Researcher: The target is actin-depolymerizing factor 1 from Zea mays.

Target sequence: MANSSSGLAVNDECKVKFRELKSRRTFRFIVFRIDDTDMEIKVDRLGEPNQGYGDFTDSLPANECRYAIYDLDFTTIENCQKSKIFFFSWSPDTARTRSKMLYASSKDRFRRELDGIQCEIQATDPSEMSLDIVRSRTN

Starting minibinder: QDFFDYIYRENKEFLTAEDRREFRRLRRRYRSGEYRRNRDEHWDALERLYDRAQRRERRRERARAQ

This is the structural model for those sequences.
Amino acid sequence: MANSSSGLAVNDECKVKFRELKSRRTFRFIVFRIDDTDMEIKVDRLGEPNQGYGDFTDSLPANECRYAIYDLDFTTIENCQKSKIFFFSWSPDTARTRSKMLYASSKDRFRRELDGIQCEIQATDPSEMSLDIVRSRTN
Amino acid sequence: QDFFDYIYRENKEFLTAEDRREFRRLRRRYRSGEYRRNRDEHWDALERLYDRAQRRERRRERARAQ
């Protein structure tokens, strides 16, 4: 096979679990990590449907990068129940430079593999992804 | 389109001519697969280039803030 020209591979499980979240709402959130030994993006953690935003933010390591999906349920002003799929790029300042570099450079390609993302948030600490910020994007 | 193109584009104004030569060497070794012989050395070298560029950028931003 010709050498790689595009970067990290995306493990099939990432797309399978994301599709499952979209079609069957089987997960509240999915956390992904880059495995720089295999040079691929993998599922790290799955959130149960009954878990909430606090469980999601608690699942993100304080000093390591991650990508994630969170399926937010909310009620509109008209009292309609809706949901919106958020993509997160978690890149804390305390993470290794190598990690921050890989996550920043691979984000657009990875996001394109996950069809149906409606909003994107980039965060370097919890205050940049507070629930208030996330809810402000539901417009 | 790959992470090397991203890194270069975002940092090129803070890379010296020597840094740019080293960047091109690292990119070539990655794309050919040669980096696998010395994975850690390869990534450490790229990280050092990235760190130098970032420090130069922060230094310029501090100078502009005065």

Modeller: All structures and binding changes here are computed rather than measured, reflecting how a prediction model judges each variant's interface.

Researcher: The first design makes F3I in binder helix 1 and E47T in helix 3. The starting binder has no reliable pose, so neither old residue has assignable contacts. Is the pair likely to hurt binding?

Modeller: No, it is predicted to help, and it becomes the template for further substitutions. I3 rests against target S105, and T47 against target T97 and R98. The smaller, branched side chains may fit this helical surface better, though their effects can't be separated.

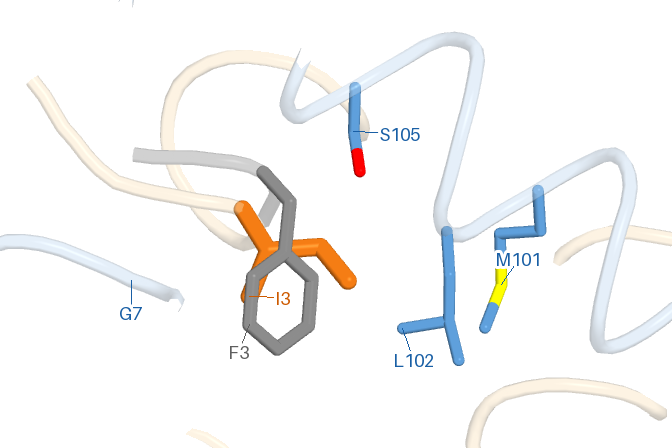
F3I beside target G7, M101, L102 and S105, with the old side chain gray, the new one orange and target residues blue. In every panel, a dashed line is a polar contact in that particular model; some don't hold up in repeat predictions, and the text doesn't count them.

Researcher: Binder Y6 lies against target A104 and S105. Is Y6F worth synthesizing for tighter binding?

Modeller: Probably not; predicted binding is about the same, so the template stays. F6 touches the same residues, suggesting that the hydroxyl contributes little.

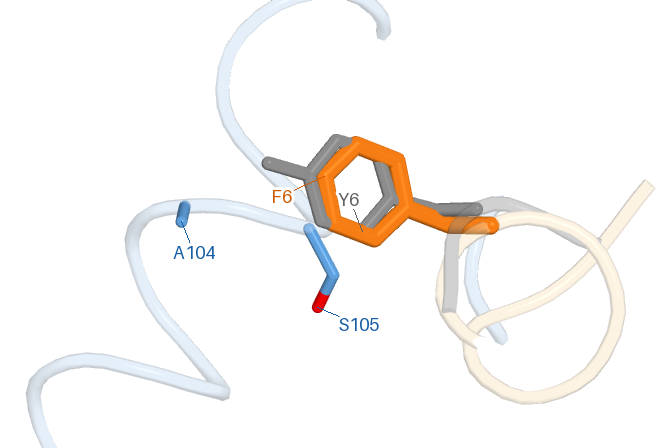
Y6F beside target A104 and S105.

Researcher: Binder Y35, in a loop, grazes target M39, while D40 in helix 3 just reaches target R98. Would Y35W with D40E be preferred over the template?

Modeller: Yes, it is predicted to bind better, and both carry forward. W35 packs against M39, and E40 forms a salt bridge with R98. The larger ring and longer acid plausibly close small gaps, and either could account for the gain.

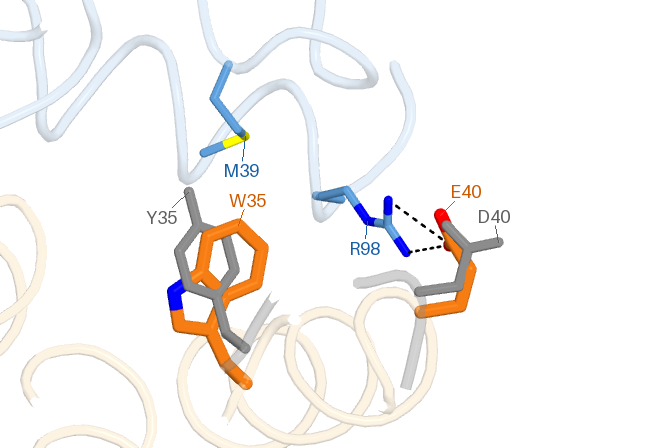
Y35W and D40E with target M39 and R98.

Researcher: Next, Y6F comes with N11L, both in helix 1. Y6 now touches target S105, and N11 has no consistent target contact. Is this likely to hurt?

Modeller: No, the modelled interaction improves, making this the template. F6 covers target A104 and S105, and binder I3 gains target M101. L11 has no consistent contact either. Since Y6F alone was neutral earlier, leucine may help indirectly by favoring the helix, but it isn't tested alone.

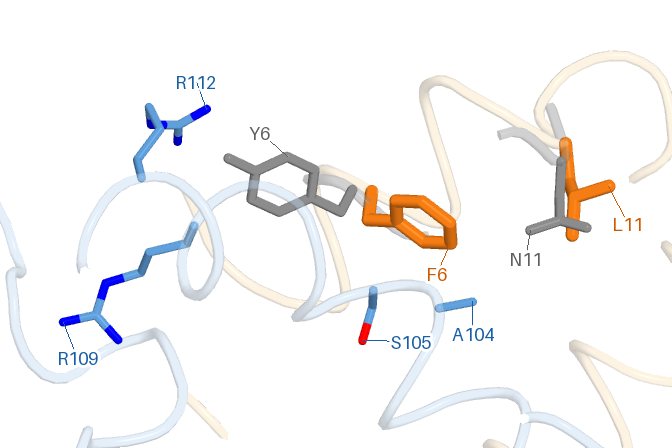
Y6F and N11L with target A104, S105, R109 and R112.

Researcher: Y30 in binder helix 2 hydrogen-bonds to the backbone of target S6, and D51 in helix 3 brushes target T97. Is Y30W with D51E worth making?

Modeller: No, it is expected to bind worse, and neither is kept. W30 trades the hydrogen bond for packing against target M39, while E51 still only brushes T97. Binder T47 loses target R98. Those losses may outweigh the hydrogen bonds gained elsewhere.

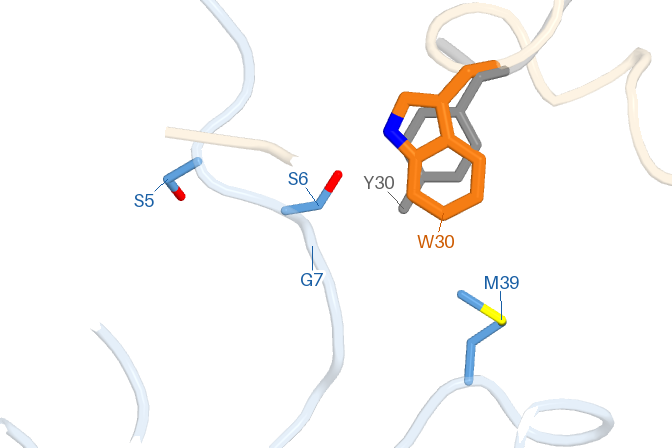
Y30W with target S5, S6, G7 and M39.

Researcher: Binder I3 sits against target M101 and S105, while Y8, also in helix 1, has no lasting target contact. Would I3L with Y8W be preferable?

Modeller: No, the template is predicted to bind far better. L3 keeps M101, loses S105 and makes a backbone hydrogen bond with target S5; W8 finds no steady partner. Binder W35 and W43 both lose target M39, and binder R39 loses its hydrogen bond to target T37. Changing helix 1 seems to disturb distant contacts.

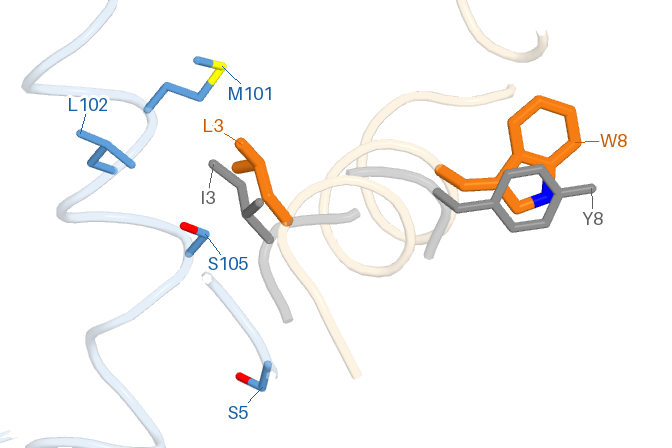
I3L and Y8W with target S5, M101, L102 and S105.

Researcher: F6T with Y30S replaces the ring against target A104 and S105 and the tyrosine bonded to target S6. Is that likely to weaken the interaction?

Modeller: Yes, predicted binding is worse, so the template stands. T6 touches S105 and hydrogen-bonds to its backbone but loses A104, while the backbone of S30 bonds to target S5. The binder shifts, with I3 leaving target M101 and S105 and W35 leaving target M39. Small polar residues may lack the bulk to hold the earlier pose.

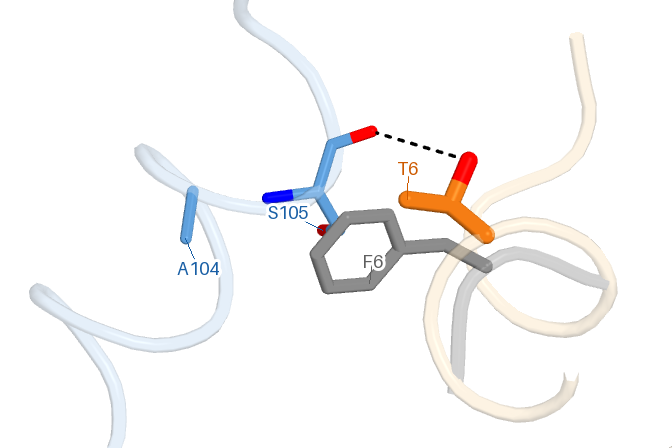
F6T beside target A104 and S105.

Researcher: W43 in binder helix 3 contacts target M39, R98 and L102. Does W43F merit synthesis for tighter binding?

Modeller: Probably not; computed binding looks unchanged, and W43 stays. F43 retains M39 and R98 but not L102. Some other contacts go, including binder I7 with target M101, while binder Y30 and R36 gain hydrogen bonds near the target's N-terminus. These changes may offset each other.

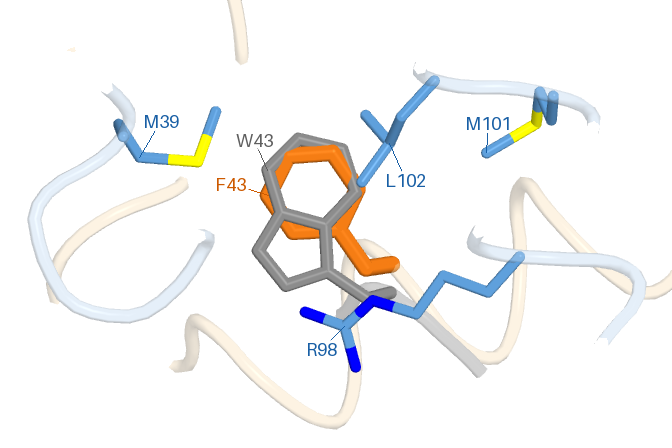
W43F with target M39, R98, M101 and L102.

Researcher: The binder's terminal Q1 skims target S6 and G7, and I3 contacts target M101 and S105. Would Q1E with I3L engage the target better?

Modeller: No, the predictions favor the template by a wide margin. The backbone of E1 bonds to target S6, but L3 only skims M101, L102 and S105. Binder I7, W35 and R39 lose their contacts with target M101, M39 and T37, respectively. Both I3L designs so far fare badly, hinting that isoleucine's shape matters.

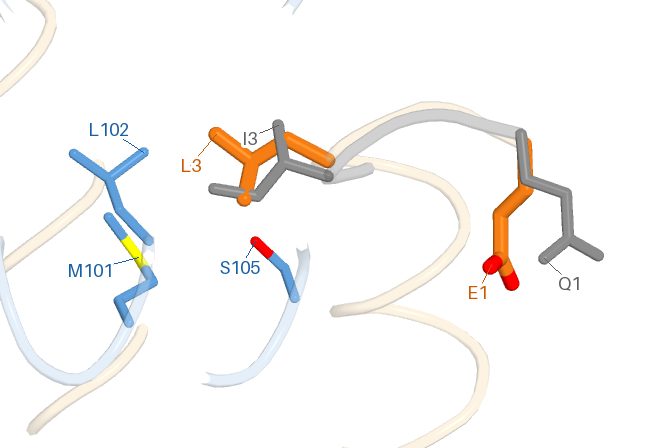
Q1E and I3L with target M101, L102 and S105.

Researcher: D44 in binder helix 3 forms a salt bridge with target R98. Is D44S likely to hurt?

Modeller: No, it is predicted to help slightly, and it joins the template. S44 hydrogen-bonds to R98. With binder E40 already pairing with that arginine, a small neutral partner may serve a little better than a second acid.

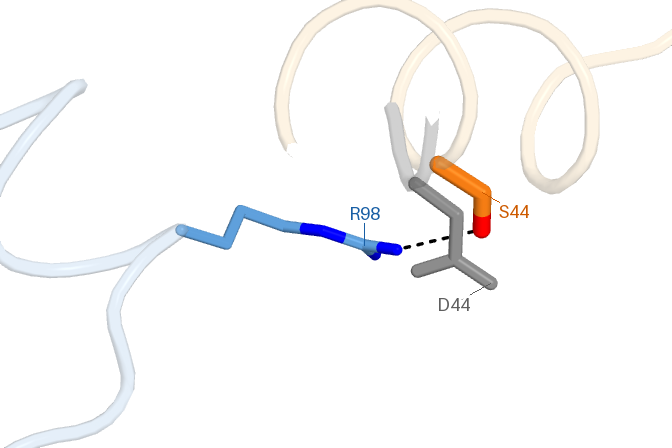
D44S beside target R98.

Researcher: In this template, I3 still meets target M101 and S105, while Y30 lightly touches target S5, G7 and L8. Is I3L with Y30F worth synthesizing?

Modeller: No, its predicted binding is far worse, and it is dropped. L3 keeps only M101, and F30 lies against target S6 and M39. Binder W35 loses M39, while S44 and T47 lose target R98. I3L is again the shared suspect, perhaps because moving the side chain's branch point spoils the fit, although it never appears alone.

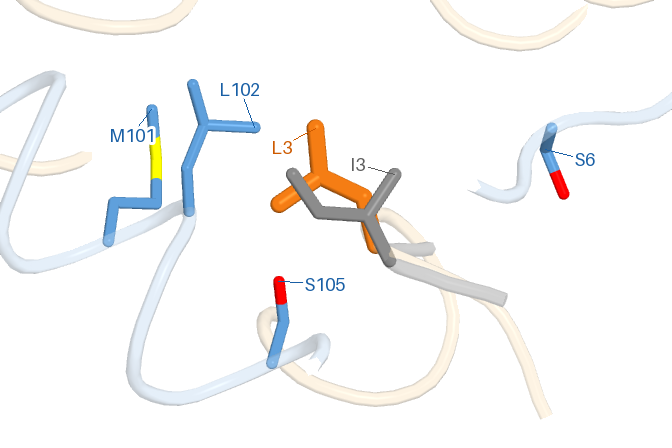
I3L with target S6, M101, L102 and S105.

Researcher: Would Y30W alone, replacing that light contact with target S5, G7 and L8, be preferred over the template?

Modeller: No, neither is predicted to bind better, so Y30 remains. W30 packs against target G7, L8 and M39, while binder I3 exchanges target M101 for L8. The added packing may merely compensate for that rearrangement.

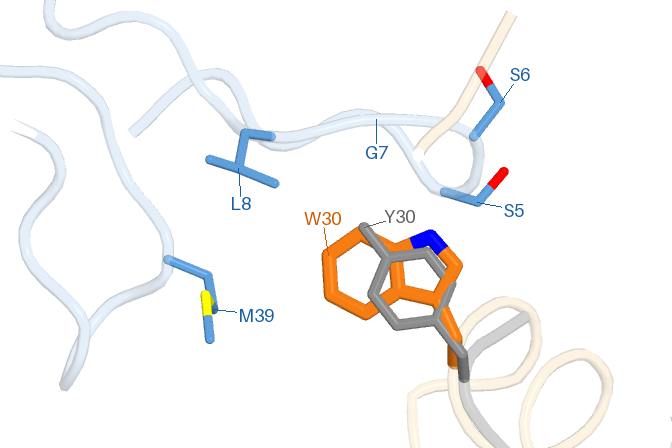
Y30W with target S5, S6, G7, L8 and M39.

Researcher: Binder Q1 has marginal contact with target S6, as D51 does with target T97. Is Q1E with D51E likely to do harm?

Modeller: No, the modelled interaction stays about the same, and the template is unchanged. E1 grazes target G7 and E51 grazes T97, so both positions seem peripheral. That makes Q1E a less likely cause of the drop it shared with I3L. Why Y30W and D51E fared worse together, on an earlier template, remains unclear.

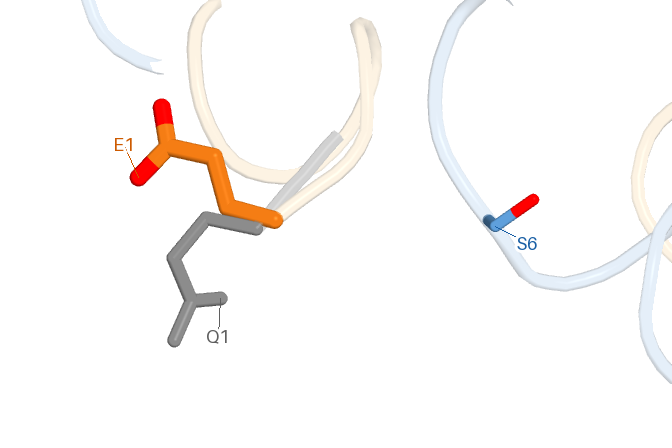
Q1E beside target S6.

Researcher: Binder E40 makes a salt bridge with target R98, and D51 just reaches target T97. Is E40Y with D51H worth making?

Modeller: No, it is predicted to bind far worse and is set aside. There is no reliable pose from which to read new contacts. Tyrosine cannot replace the charge that pairs with R98, which is a plausible cause, but D51H may contribute.

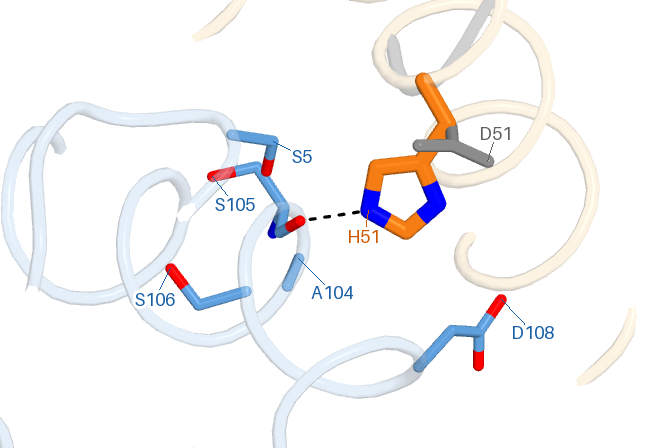
D51H, with the old binder overlaid on the new pose, near target S5, A104, S105, S106 and D108.

Researcher: I7 in binder helix 1 rests on target M101, and R39 in helix 3 hydrogen-bonds to the backbone of target T37. Would I7P with R39H be preferred?

Modeller: No, the template is expected to bind far better. The variant's placement is too uncertain to assign contacts. Proline tends to disrupt helices, and histidine lacks arginine's reach, so either could be responsible.

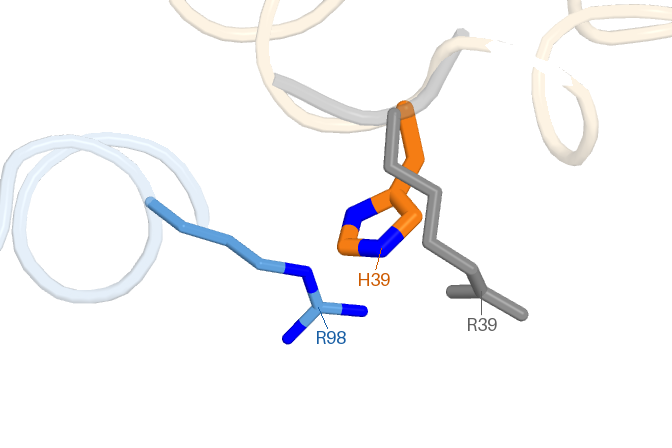
R39H near target R98, with the old binder overlaid on the new pose.

Researcher: D2, in the binder's opening loop, touches target S6, and T47 sits against target T97 and R98. Is D2N with T47W likely to hurt?

Modeller: Yes, predicted binding falls sharply, and neither is kept. No dependable pose emerges. Tryptophan may be too bulky for the space threonine occupies, though the charge lost at position 2 could also matter.

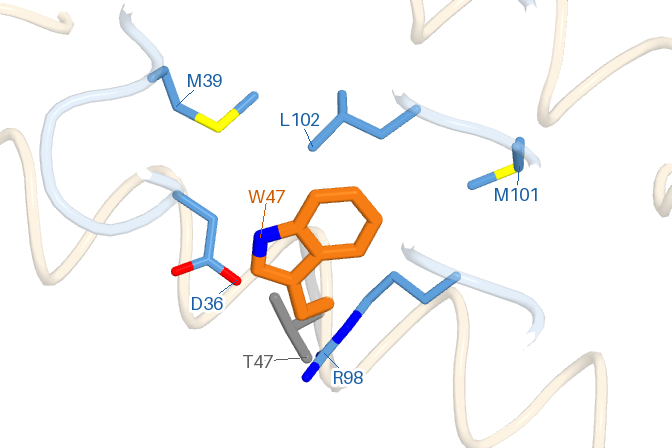
T47W, with the old binder overlaid on the new pose, near target D36, M39, R98, M101 and L102.

Researcher: Binder F6 covers target A104 and S105. Is F6I worth synthesizing?

Modeller: No, this substitution alone makes predicted binding far worse, so F6 stays. The binder no longer has a trustworthy placement. Tyrosine and phenylalanine both work here, whereas the isoleucine and threonine designs lose ground, suggesting that a flat ring suits these small target residues better than a β-branched side chain.

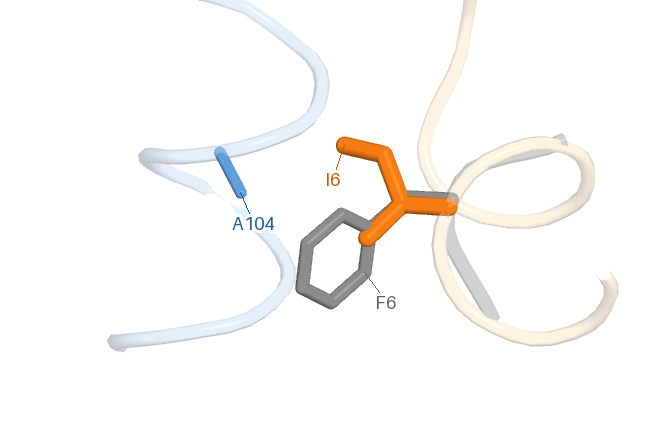
F6I near target A104, with the old binder overlaid on the new pose.

Researcher: D5 in binder helix 1 has no persistent target contact. Would D5Q be preferred over the template?

Modeller: No, the template is predicted to bind better. Q5 also lacks a steady partner, and binder Y30 gains a hydrogen bond to the backbone of target G7. The contacts don't explain the decline.

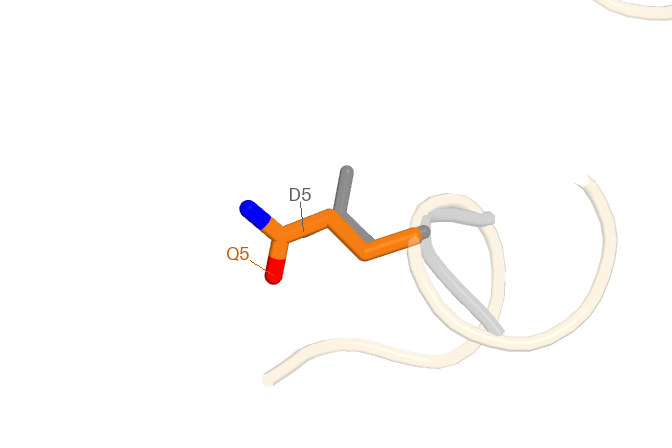
D5Q, with no target residue close enough to be drawn.

Researcher: Which design is best overall?

Modeller: The template carrying F3I, Y6F, N11L, Y35W, D40E, D44S and E47T. It is predicted to bind far better than the start, with moderate confidence in its interface.

Final sequence: QDIFDFIYRELKEFLTAEDRREFRRLRRRYRSGEWRRNREEHWSALTRLYDRAQRRERRRERARAQ

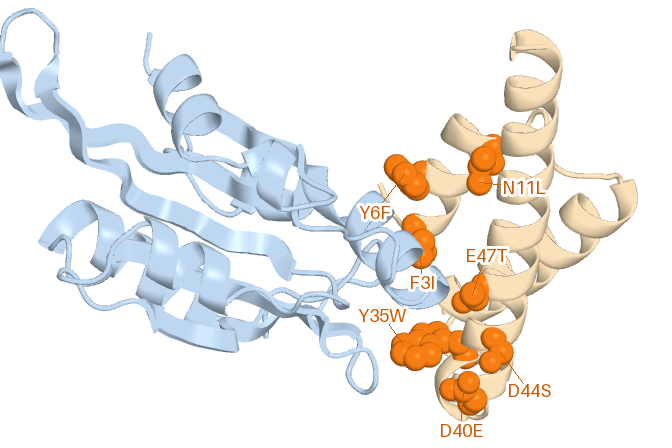
The final complex, with the target pale blue, the binder pale orange and side chains that differ from the start as orange spheres.

Researcher: What does this target want from a binder?

Modeller: The predictions favor well-fitted hydrophobic side chains against target M101, A104 and S105. Binder helix 1 supplies isoleucines at 3 and 7 and an aromatic ring at 6. From helix 3, L46 and Y50 also cover M101, with Y50 reaching target T97.

Around target R98, they favor glutamate at binder position 40 for a salt bridge, serine at 44 by a slight margin, a compact threonine at 47, and an aromatic at 43, either tryptophan or phenylalanine. That ring and binder W35 also meet target M39. Binder R39 donates a hydrogen bond to the backbone of target T37, and binder D2 rests on target S6.

They argue directly against F6I and D5Q. With less certainty, because these came in pairs, they also discourage leucine at 3, threonine at 6, proline in helix 1, losing the acid at 40 and a bulky ring at 47.